Mutations in an antibody Fv modelled against the transcriptional regulator YdcI

The site on YdcI, a bacterial regulator of the LysR family, poses a problem of mixed chemistry. Its helices expose nonpolar side chains beside glutamines and charged residues, so a binder must cover hydrophobic surface without leaving the neighbouring polar groups short of partners. All structures and binding outcomes described here were computed, and none came from an assay.

Target sequence: MEKNGLFSQRIRLRHLHTFVAVAQQGTLGRAAETLNLSQPALSKTLNELEQLTGTRLFERGRLGAQLTLVGEQFLTHAVKVLDALNSAARR

Starting Fv: VH: EVQLLESGGGLVQPGGSLRLSCAVSGIDFGISIMNWVRQAPGKGLEWIGIIYLFGESYYATWAKGRFTISRDNSKNTVYLQMNSLRAEDTAVYYCARLSRSTKGAKTLDLWGQGTLVTVSS VL: DIQMTQSPSSVSASVGDRVTITCQSSPSIDSGYLSWYQQKPGKAPKLLIYEGSNLQSGVPSRFSGSGSGTDFTLTISSLQPEDFATYYCGGLDSSNSGWTFGGGTKVEIK

In silico complex, binder last:
């Protein structure tokens, strides 16, 4: 990520949920189903995230979307953020 | 070194309950999708269920209602809670990771060594 | 639910033999979700082939996988002593909700 520390200002929770859903499901279609979104809407959100981070997080292939090396690093952090929110909600 | 280590197996009476643990090290557990698979003595592999990163889980039809998978990311551990156990639940229980390989493969690429559960009077 | 039917249930073979194991899915599955596993007695299964035909790292080239749709094949071109084991196919449901294994094929020394 090229930009200093501000990825949180423009990156929204929907970006993180979309990113993690794609990483878990492996395809945009399946991720869209788990989020109750159309595939075009999910793809748009994922494209926004990659623009905001300035890098590709996935590579597309015959079998769907696979994390890049940077995407794997981003996944680690995205999961920590979402896990922290889930923990706070449970108290 | 990557290690998946199951524990908690043993002898239990029919109708009883048992919780198995799978401790994971050497990989980032927080981004690992985990499965439980069992194998009765002399029999084939039988998938039990899967748990995604935030606790959403899915089960084989035969396991629903009796078996529950959970995870604790702070302890790098996935659990299998088994209730209302029957003789046919006697098996070696494995945890396994679902891969997210660079080619999109969906495989069980890492396996623990298993823990034996015996359901007998 | 996907059903995976594996045959034969066992095969008795000699070192150097060509061994062919088949796996049929009902319904069909994308070959990208089909994998093969090797299990030796007392050991956990080991991934052998992923995406229907790709060898996992460290797997000898005498192993090959093929097929698509409903019919998949694992072939050992020249059986070696270390290949006597039980082999399983495994497939992910296209709905992404679950796994199914074939019943296994035991490869035994003749």
């Amino acid at each position: 990520m090229e930009k200093n520390g501000l990825f949180s200002q423009r990156i929204r929770l929907r970006h993180l949920h979309t990113f993690v859903a794609v990483a878990q499901q492996g395809t945009l279609g399946r991720a869209a189903e788990t989020l109750n979104l159309s595939q075009p809407a999910l793809s748009k959100t994922l494209n926004e995230l990659e623009q905001l981070t300035g890098t590709r997080l996935f590579e597309r292939g015959r079998l769907g979307a696979q994390l890049t090396l940077v995407g794997e690093q981003f996944l680690t952090h995205a999961v920590k953020v979402l896990d922290a929110l889930n923990s706070a909600a449970r108290r | 070194e990557v290690q998946l280590l199951e524990s908690g197996g043993g002898l239990v009476q029919p109708g009883g309950s048992l919780r198995l643990s799978c401790a994971v090290s050497g990989i980032d557990f927080g981004i690992s999708i985990m499965n439980w698979v069992r194998q009765a003595p002399g029999k084939g592999l039988e998938w039990i269920g899967i748990i995604y990163l935030f606790g959403e889980s899915y089960y084989a039809t035969w396991a629903k209602g009796r078996f529950t998978i959970s995870r604790d990311n702070s302890k790098n551990t996935v659990y299998l809670q088994m209730n209302s156990l029957r003789a046919e639940d006697t098996a070696v229980y494995y945890c396994a990771r679902l891969s997210r390989s660079t080619k999109g493969a969906k495989t069980l690429d890492l396996w623990g060594q298993g823990t034996l559960v015996t359901v007998s009077s | 639910d996907i059903q995976m039917t594996q045959s034969p249930s066992s095969v008795s073979a000699s070192v150097g033999d060509r061994v062919t194991i088949t796996c049929q899915s009902s319904p069909s599955i994308d070959s990208g979700y089909l994998s093969w596993y090797q299990q030796k007695p007392g050991k956990a299964p080991k991934l052998l082939i992923y995406e229907g035909s790709n060898l996992q790292s460290g797997v000898p080239s005498r192993f090959s996988g093929s097929g698509s749709g409903t019919d998949f094949t694992l072939t050992i071109s020249s059986l070696q002593p270390e290949d006597f084991a039980t082999y399983y196919c495994g497939g992910l449901d296209s709905s992404n909700s679950g796994w199914t294994f074939g019943g296994g094929t035991k490869v035994e020394i003749k």

Residues are numbered sequentially along each chain, without an antibody numbering scheme. Each trial was made from the running best, initially the starting Fv, and compared with it.

Trial 1. Heavy-chain L53P + light-chain N96K altered two loops. Leu53, in CDR-H2, had rested against target Gln24 and hydrogen-bonded to it through its backbone, while Asn96, in CDR-L3, had hydrogen-bonded to target Gln25 and touched Arg30. The predicted outcome for binding was a large decline, and no reliable pose emerged. Proline lacks a backbone NH and restricts the loop, and lysine would bring positive charge near Arg30, so either could have been responsible.

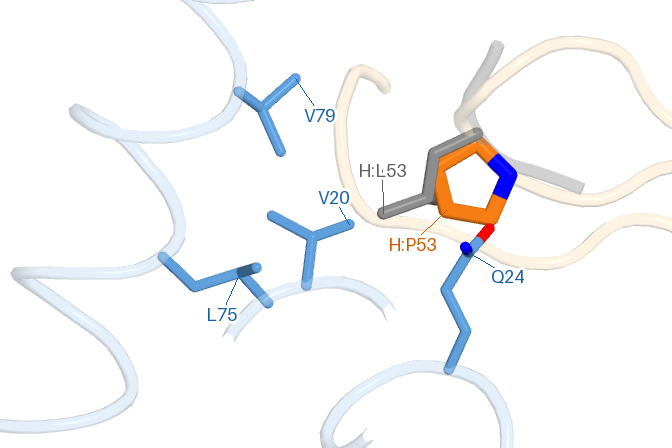
Heavy-chain L53P, laid onto the earlier pose near target Val20, Gln24, Leu75 and Val79, with the old side chain gray, the new one orange and the target's residues blue. Throughout, dashed lines are the polar contacts of just the one model drawn; the text goes by what most predictions agree on, which may be fewer bonds.

Trial 2. Heavy-chain T102S removed a methyl group from a CDR-H3 residue that had grazed target Gln66. Against the target, this made for an essentially unchanged binder in the prediction, and it was not kept. Ser102 brushed target Leu67 and Glu72, suggesting that the methyl had contributed little.

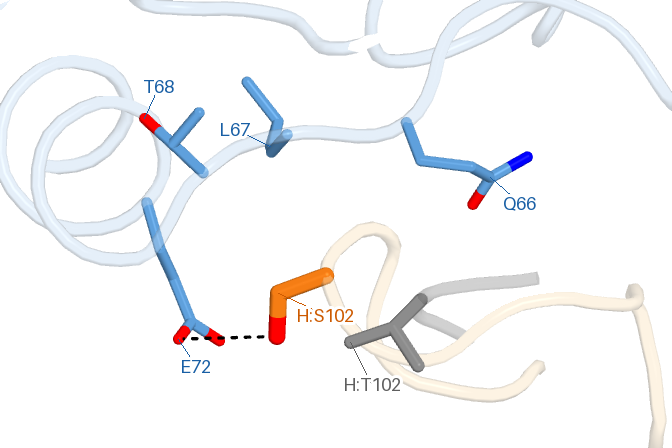
Heavy-chain T102S with target Gln66, Leu67, Thr68 and Glu72.

Trial 3. In heavy-chain I33T + light-chain S95T, the CDR-H1 isoleucine had lain against target Gln24, and the CDR-L3 serine had only skimmed target Arg30. Owing to the pair, the modelled complex weakened, and its pose became uncertain. Loss of nonpolar cover over Gln24 was a plausible cause, although neither mutation was tested alone.

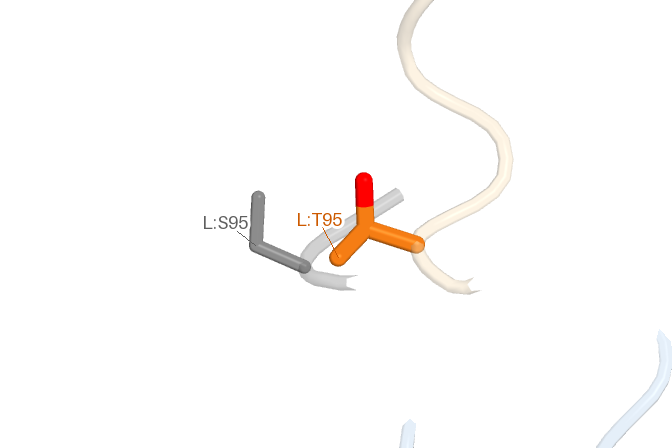
Light-chain S95T, with no target residue near enough to be drawn.

Trial 4. Heavy-chain Y52H + light-chain D30E replaced a CDR-H2 tyrosine that had leaned on target Gln24 and a CDR-L1 aspartate that had formed a salt bridge with target Arg62. The predicted result was a decline in binding. His52 and Glu30 preserved those interactions, and heavy-chain Thr102 and Ala105 gained contact with target Gln66, so the contacts did not explain the loss.

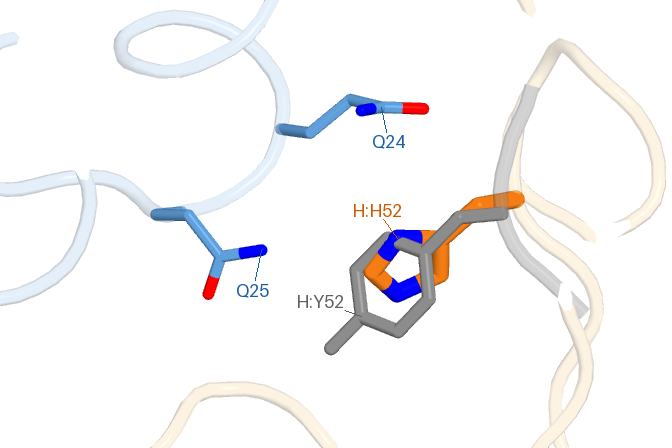
Heavy-chain Y52H with target Gln24 and Gln25.

Trial 5. Heavy-chain Y52H was made alone, again replacing the ring beside target Gln24. It made for a worse predicted binder. His52 still met Gln24, but heavy-chain Lys106 lost its hydrogen bond to the backbone of target Gln25, and light-chain Asn96 left target Arg30. The smaller, more polar ring probably supported this region less well, and could by itself have accounted for the previous decline.

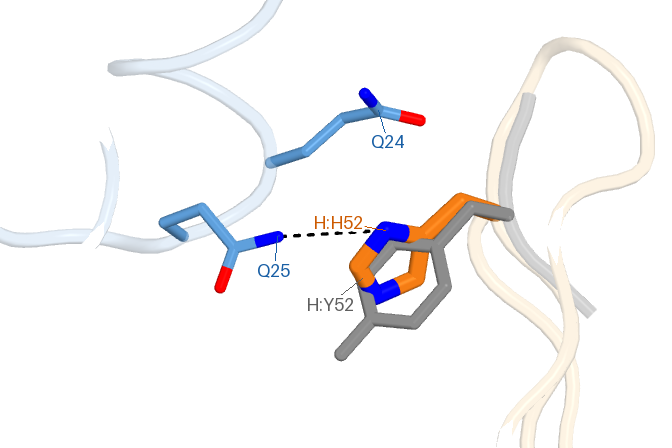
Heavy-chain Y52H as a single mutation, beside target Gln24 and Gln25.

Trial 6. Heavy-chain K103Y + light-chain S95A changed residues that had made only glancing contact with target Gln66 and Arg30, respectively. The computed complex stayed about as strong as before, and the starting Fv remained the running best. Tyr103 skimmed target Leu63 and Gln66, Ala95 had no lasting partner, and light-chain Asn96 slipped off Arg30. Both mutated positions appeared peripheral.

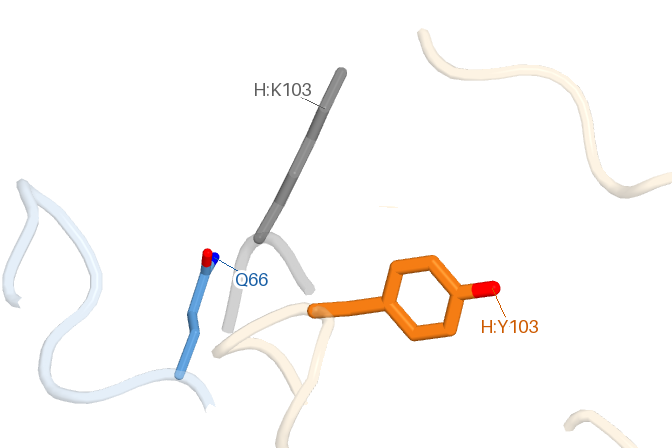
Heavy-chain K103Y with target Gln66.

Trial 7. Heavy-chain S101I + T102S changed adjacent CDR-H3 residues, both previously in faint contact with target Gln66. Predicted binding improved, and the variant became the running best. Ile101 settled against target Ala23 and Leu75, while Ser102 met Leu67 and hydrogen-bonded to Glu72. The heavy-chain Lys106 bond to target Gln25 and the light-chain Asn96 contact with target Arg30 were lost. Because T102S alone had been neutral, the gain probably depended on isoleucine reaching nonpolar surface, perhaps with help from the serine.

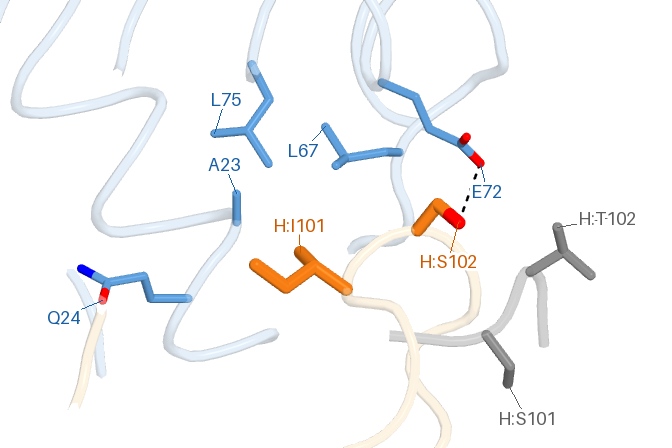
Heavy-chain S101I + T102S, with the old binder laid onto the new pose, among target Ala23, Gln24, Leu67, Glu72 and Leu75.

Trial 8. Light-chain S95P replaced a serine whose backbone now hydrogen-bonded to target Arg30. The binder was predicted to be about as good as the running best and was not adopted. Pro95 kept only a faint contact with Arg30, while light-chain Glu51 came against target Leu63. The hydrogen bond seemed to be dispensable or compensated.

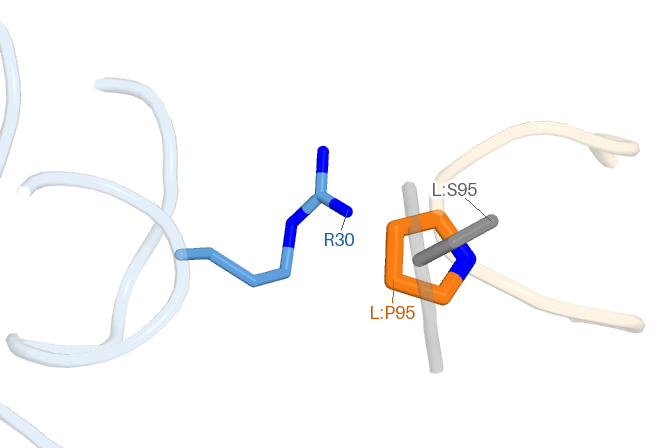
Light-chain S95P with target Arg30.

Trial 9. Heavy-chain G30V + light-chain D30W enlarged a CDR-H1 glycine at the edge of target Val79 and replaced the aspartate paired with target Arg62. With these mutations, the modelled complex weakened. Val30 reached target Val79 and Lys80, Trp30 lay against Leu63, and heavy-chain Ile101 gained Gln24, but the salt bridge was gone. The added packing may not have repaid the lost charge pair, though valine could also have strained the loop.

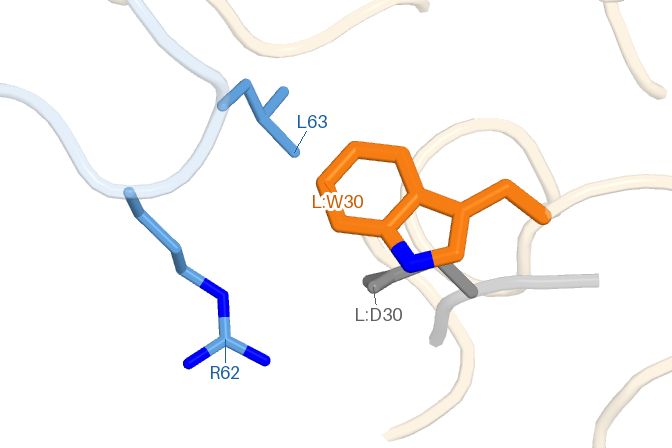
Light-chain D30W with target Arg62 and Leu63.

Trial 10. Heavy-chain G30R + L53I changed the same glycine near target Val79 and the leucine bonded to target Gln24. The outcome was no clear change in predicted binding, and neither was retained. Ile53 kept its hold on Gln24 and added Val79, while Arg30 of the heavy chain touched Val79 but sat close to the like charge of target Lys80. Heavy-chain Phe54 lost target Asp83 and Ile101 lost Leu75, so gains and losses may have cancelled.

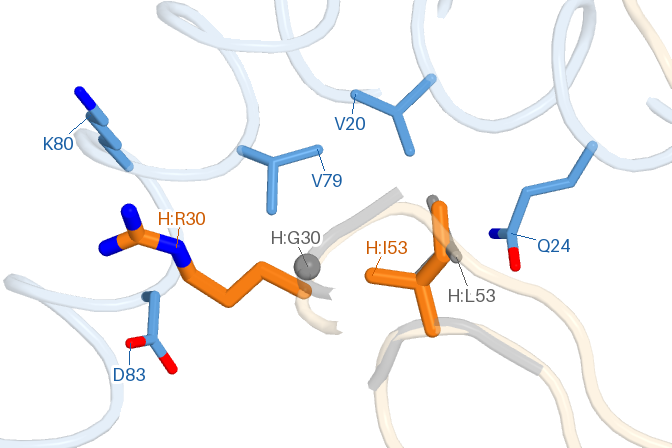
Heavy-chain G30R + L53I with target Val20, Gln24, Val79, Lys80 and Asp83.

Trial 11. Heavy-chain L53R, made alone, replaced the leucine that lay against target Gln24 and bonded to it through the backbone. It made for a far worse predicted binder, with no dependable pose. A long, charged side chain was probably ill suited to a position facing target Val20, Leu75 and Val79.

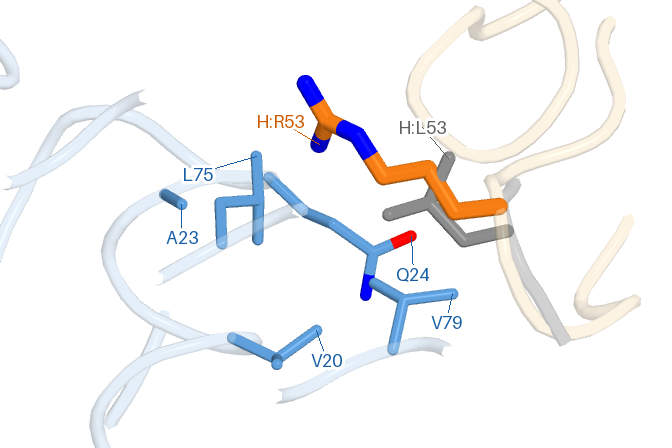
Heavy-chain L53R laid onto the earlier pose, near target Val20, Ala23, Gln24, Leu75 and Val79.

Trial 12. In heavy-chain F54I + I101Y, the CDR-H2 phenylalanine had covered target Val79, Leu82 and Asp83, and the isoleucine had met target Ala23 and Leu75. The modelled complex strengthened, and both mutations were carried forward. Ile54 retained only Leu82, but heavy-chain Leu53 now reached Leu75 and Val79, and Tyr101 added target Leu67 to the isoleucine's contacts. A smaller residue at 54 may have let its neighbour sit closer, although this trial could not apportion the gain.

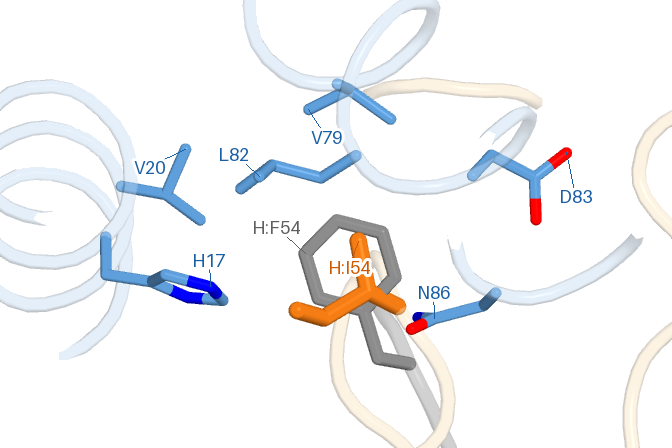
Heavy-chain F54I with target Val20, Val79, Leu82 and Asp83 among its neighbours.

Trial 13. Heavy-chain L53I + K103L replaced the leucine spanning target Gln24, Leu75 and Val79 and the lysine grazing target Gln66. Predicted binding declined. Ile53 preserved the leucine's interactions, Leu103 found no stable partner, and heavy-chain Asn73 gained a hydrogen bond to target Asp83. These contacts offered no clear explanation.

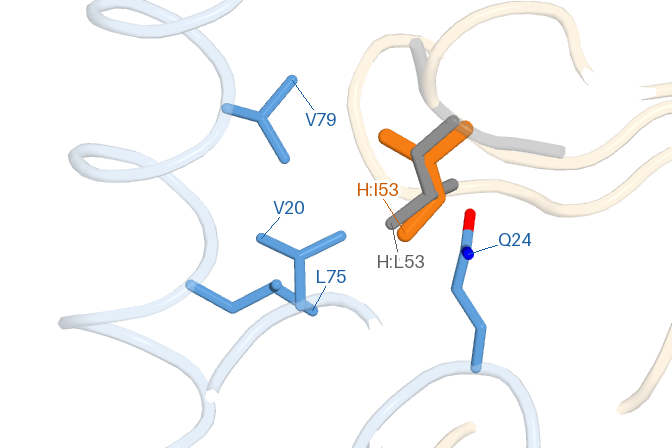
Heavy-chain L53I with target Val20, Gln24, Leu75 and Val79.

Trial 14. Heavy-chain Y101I restored isoleucine where tyrosine had contacted target Ala23, Leu67 and Leu75. This made for a better predicted binder, which became the running best. Ile101 kept Ala23 and Leu75 and exchanged Leu67 for Gln24. The compact aliphatic side chain apparently fitted better than the ring, which suggested that F54I had supplied the gain in trial 12.

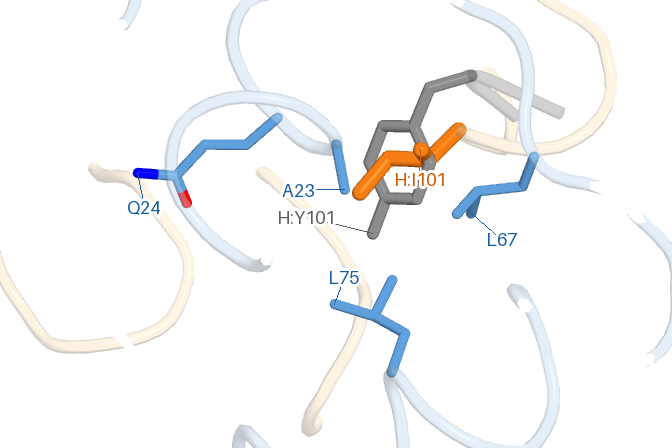
Heavy-chain Y101I with target Ala23, Gln24, Leu67 and Leu75.

Trial 15. Heavy-chain I101M + S102P replaced the isoleucine lodged against target Ala23, Gln24 and Leu75 and the serine hydrogen-bonded to target Glu72. Owing to the pair, the computed complex weakened. Neither new residue stayed in contact with the target. Proline removed the hydroxyl and may have reshaped the loop, while flexible methionine may have seated less firmly.

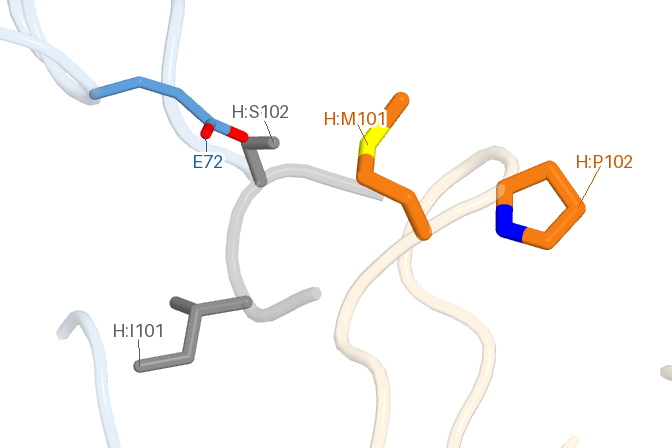
Heavy-chain I101M + S102P, with the old binder laid onto the new pose, near target Glu72.

Trial 16. Heavy-chain G30Q + K106R changed the glycine bordering target Val79 and a CDR-H3 lysine that by now only brushed target Gln24. Predicted binding showed no real change, and the running best stood. Gln30 rested on target Lys80, Arg106 skimmed Gln24, Gln25 and Gly26, and heavy-chain Arg100 lost a salt bridge with target Glu72. The new contacts were perhaps too superficial to give a net gain.

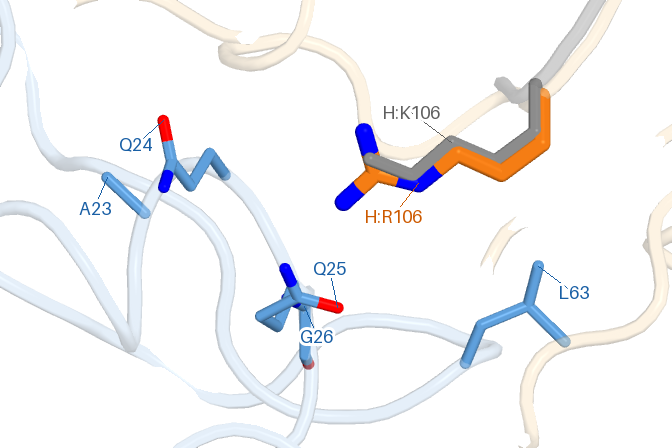
Heavy-chain K106R with target Ala23, Gln24, Gln25, Gly26 and Leu63.

Trial 17. Heavy-chain I54F + K106N replaced the isoleucine on target Leu82 and the lysine at the fringe of target Gln24. The result was a better predicted binder, and both mutations were kept. Phe54 covered Val79 and Leu82, while Asn106 only grazed target Gln66. Heavy-chain Ile31 gained target Glu72 and Val79, Leu53 gave up Leu75 and Val79, and Arg100 traded its Glu72 salt bridge for a hydrogen bond to the Gln24 backbone. Since isoleucine had earlier seemed preferable at 54, the shorter, neutral residue at 106 may have helped by making room for Arg100, but it was never tested alone.

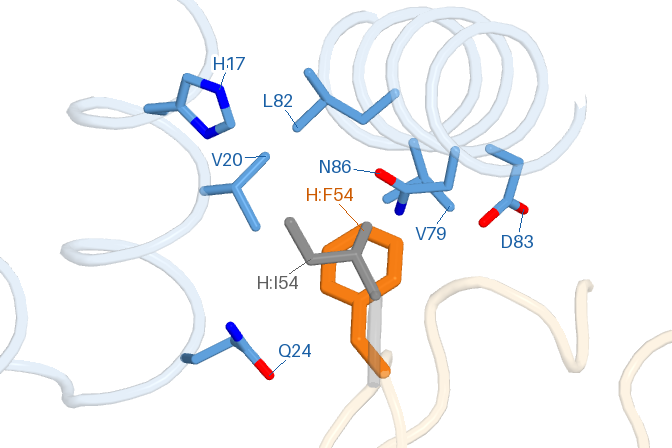
Heavy-chain I54F with target Val20, Val79, Leu82 and Asp83 among its neighbours.

The design from trial 17 was the best overall. It differed from the start by heavy-chain S101I + T102S + K106N and was predicted to bind far better, with a confidently modelled interface.

Final Fv: VH: EVQLLESGGGLVQPGGSLRLSCAVSGIDFGISIMNWVRQAPGKGLEWIGIIYLFGESYYATWAKGRFTISRDNSKNTVYLQMNSLRAEDTAVYYCARLSRISKGANTLDLWGQGTLVTVSS VL: DIQMTQSPSSVSASVGDRVTITCQSSPSIDSGYLSWYQQKPGKAPKLLIYEGSNLQSGVPSRFSGSGSGTDFTLTISSLQPEDFATYYCGGLDSSNSGWTFGGGTKVEIK

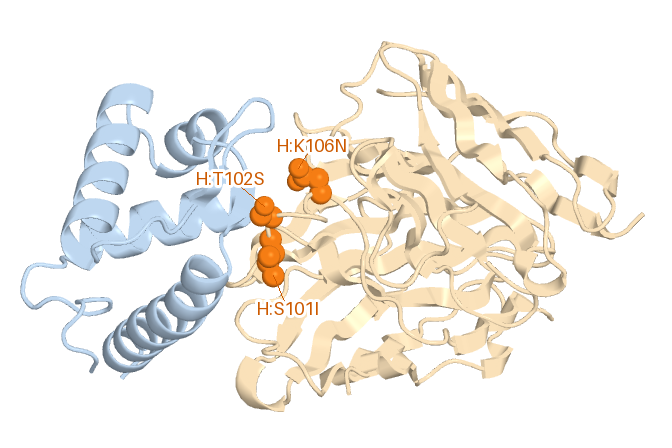
The final complex, with the target pale blue, the binder pale orange and side chains that differ from the start shown as orange spheres.

The predictions favored nonpolar cover for the target's helical face. Heavy-chain Ile31 and Phe54 lay over Leu75, Val79 and Leu82, with isoleucine also acceptable at 54, while Ile33, Tyr52 and Leu53 surrounded target Gln24. In CDR-H3, isoleucine was preferred at 101, where it finally rested against target Glu72, alongside serine at 102 and, in the final combination, asparagine at 106.

The target's polar groups were served by heavy-chain Arg100, which bonded to the backbone of Gln24, Gln25 and Leu67, by Ser102, also bonded to the Leu67 backbone, and by Asp28 at Thr76. Light-chain Asp30 supplied an acidic partner for target Arg62, Tyr33 and Glu51 met Leu63, and the CDR-L3 serines hydrogen-bonded to Arg30.

The predictions most clearly disfavored arginine at heavy-chain 53 and histidine at 52. On the weaker evidence of paired mutations, they also argued against proline at heavy-chain 53 or 102, threonine at 33, and loss of the acid at light-chain 30. Added bulk at heavy-chain 30 or 103 brought no predicted benefit in any combination tried.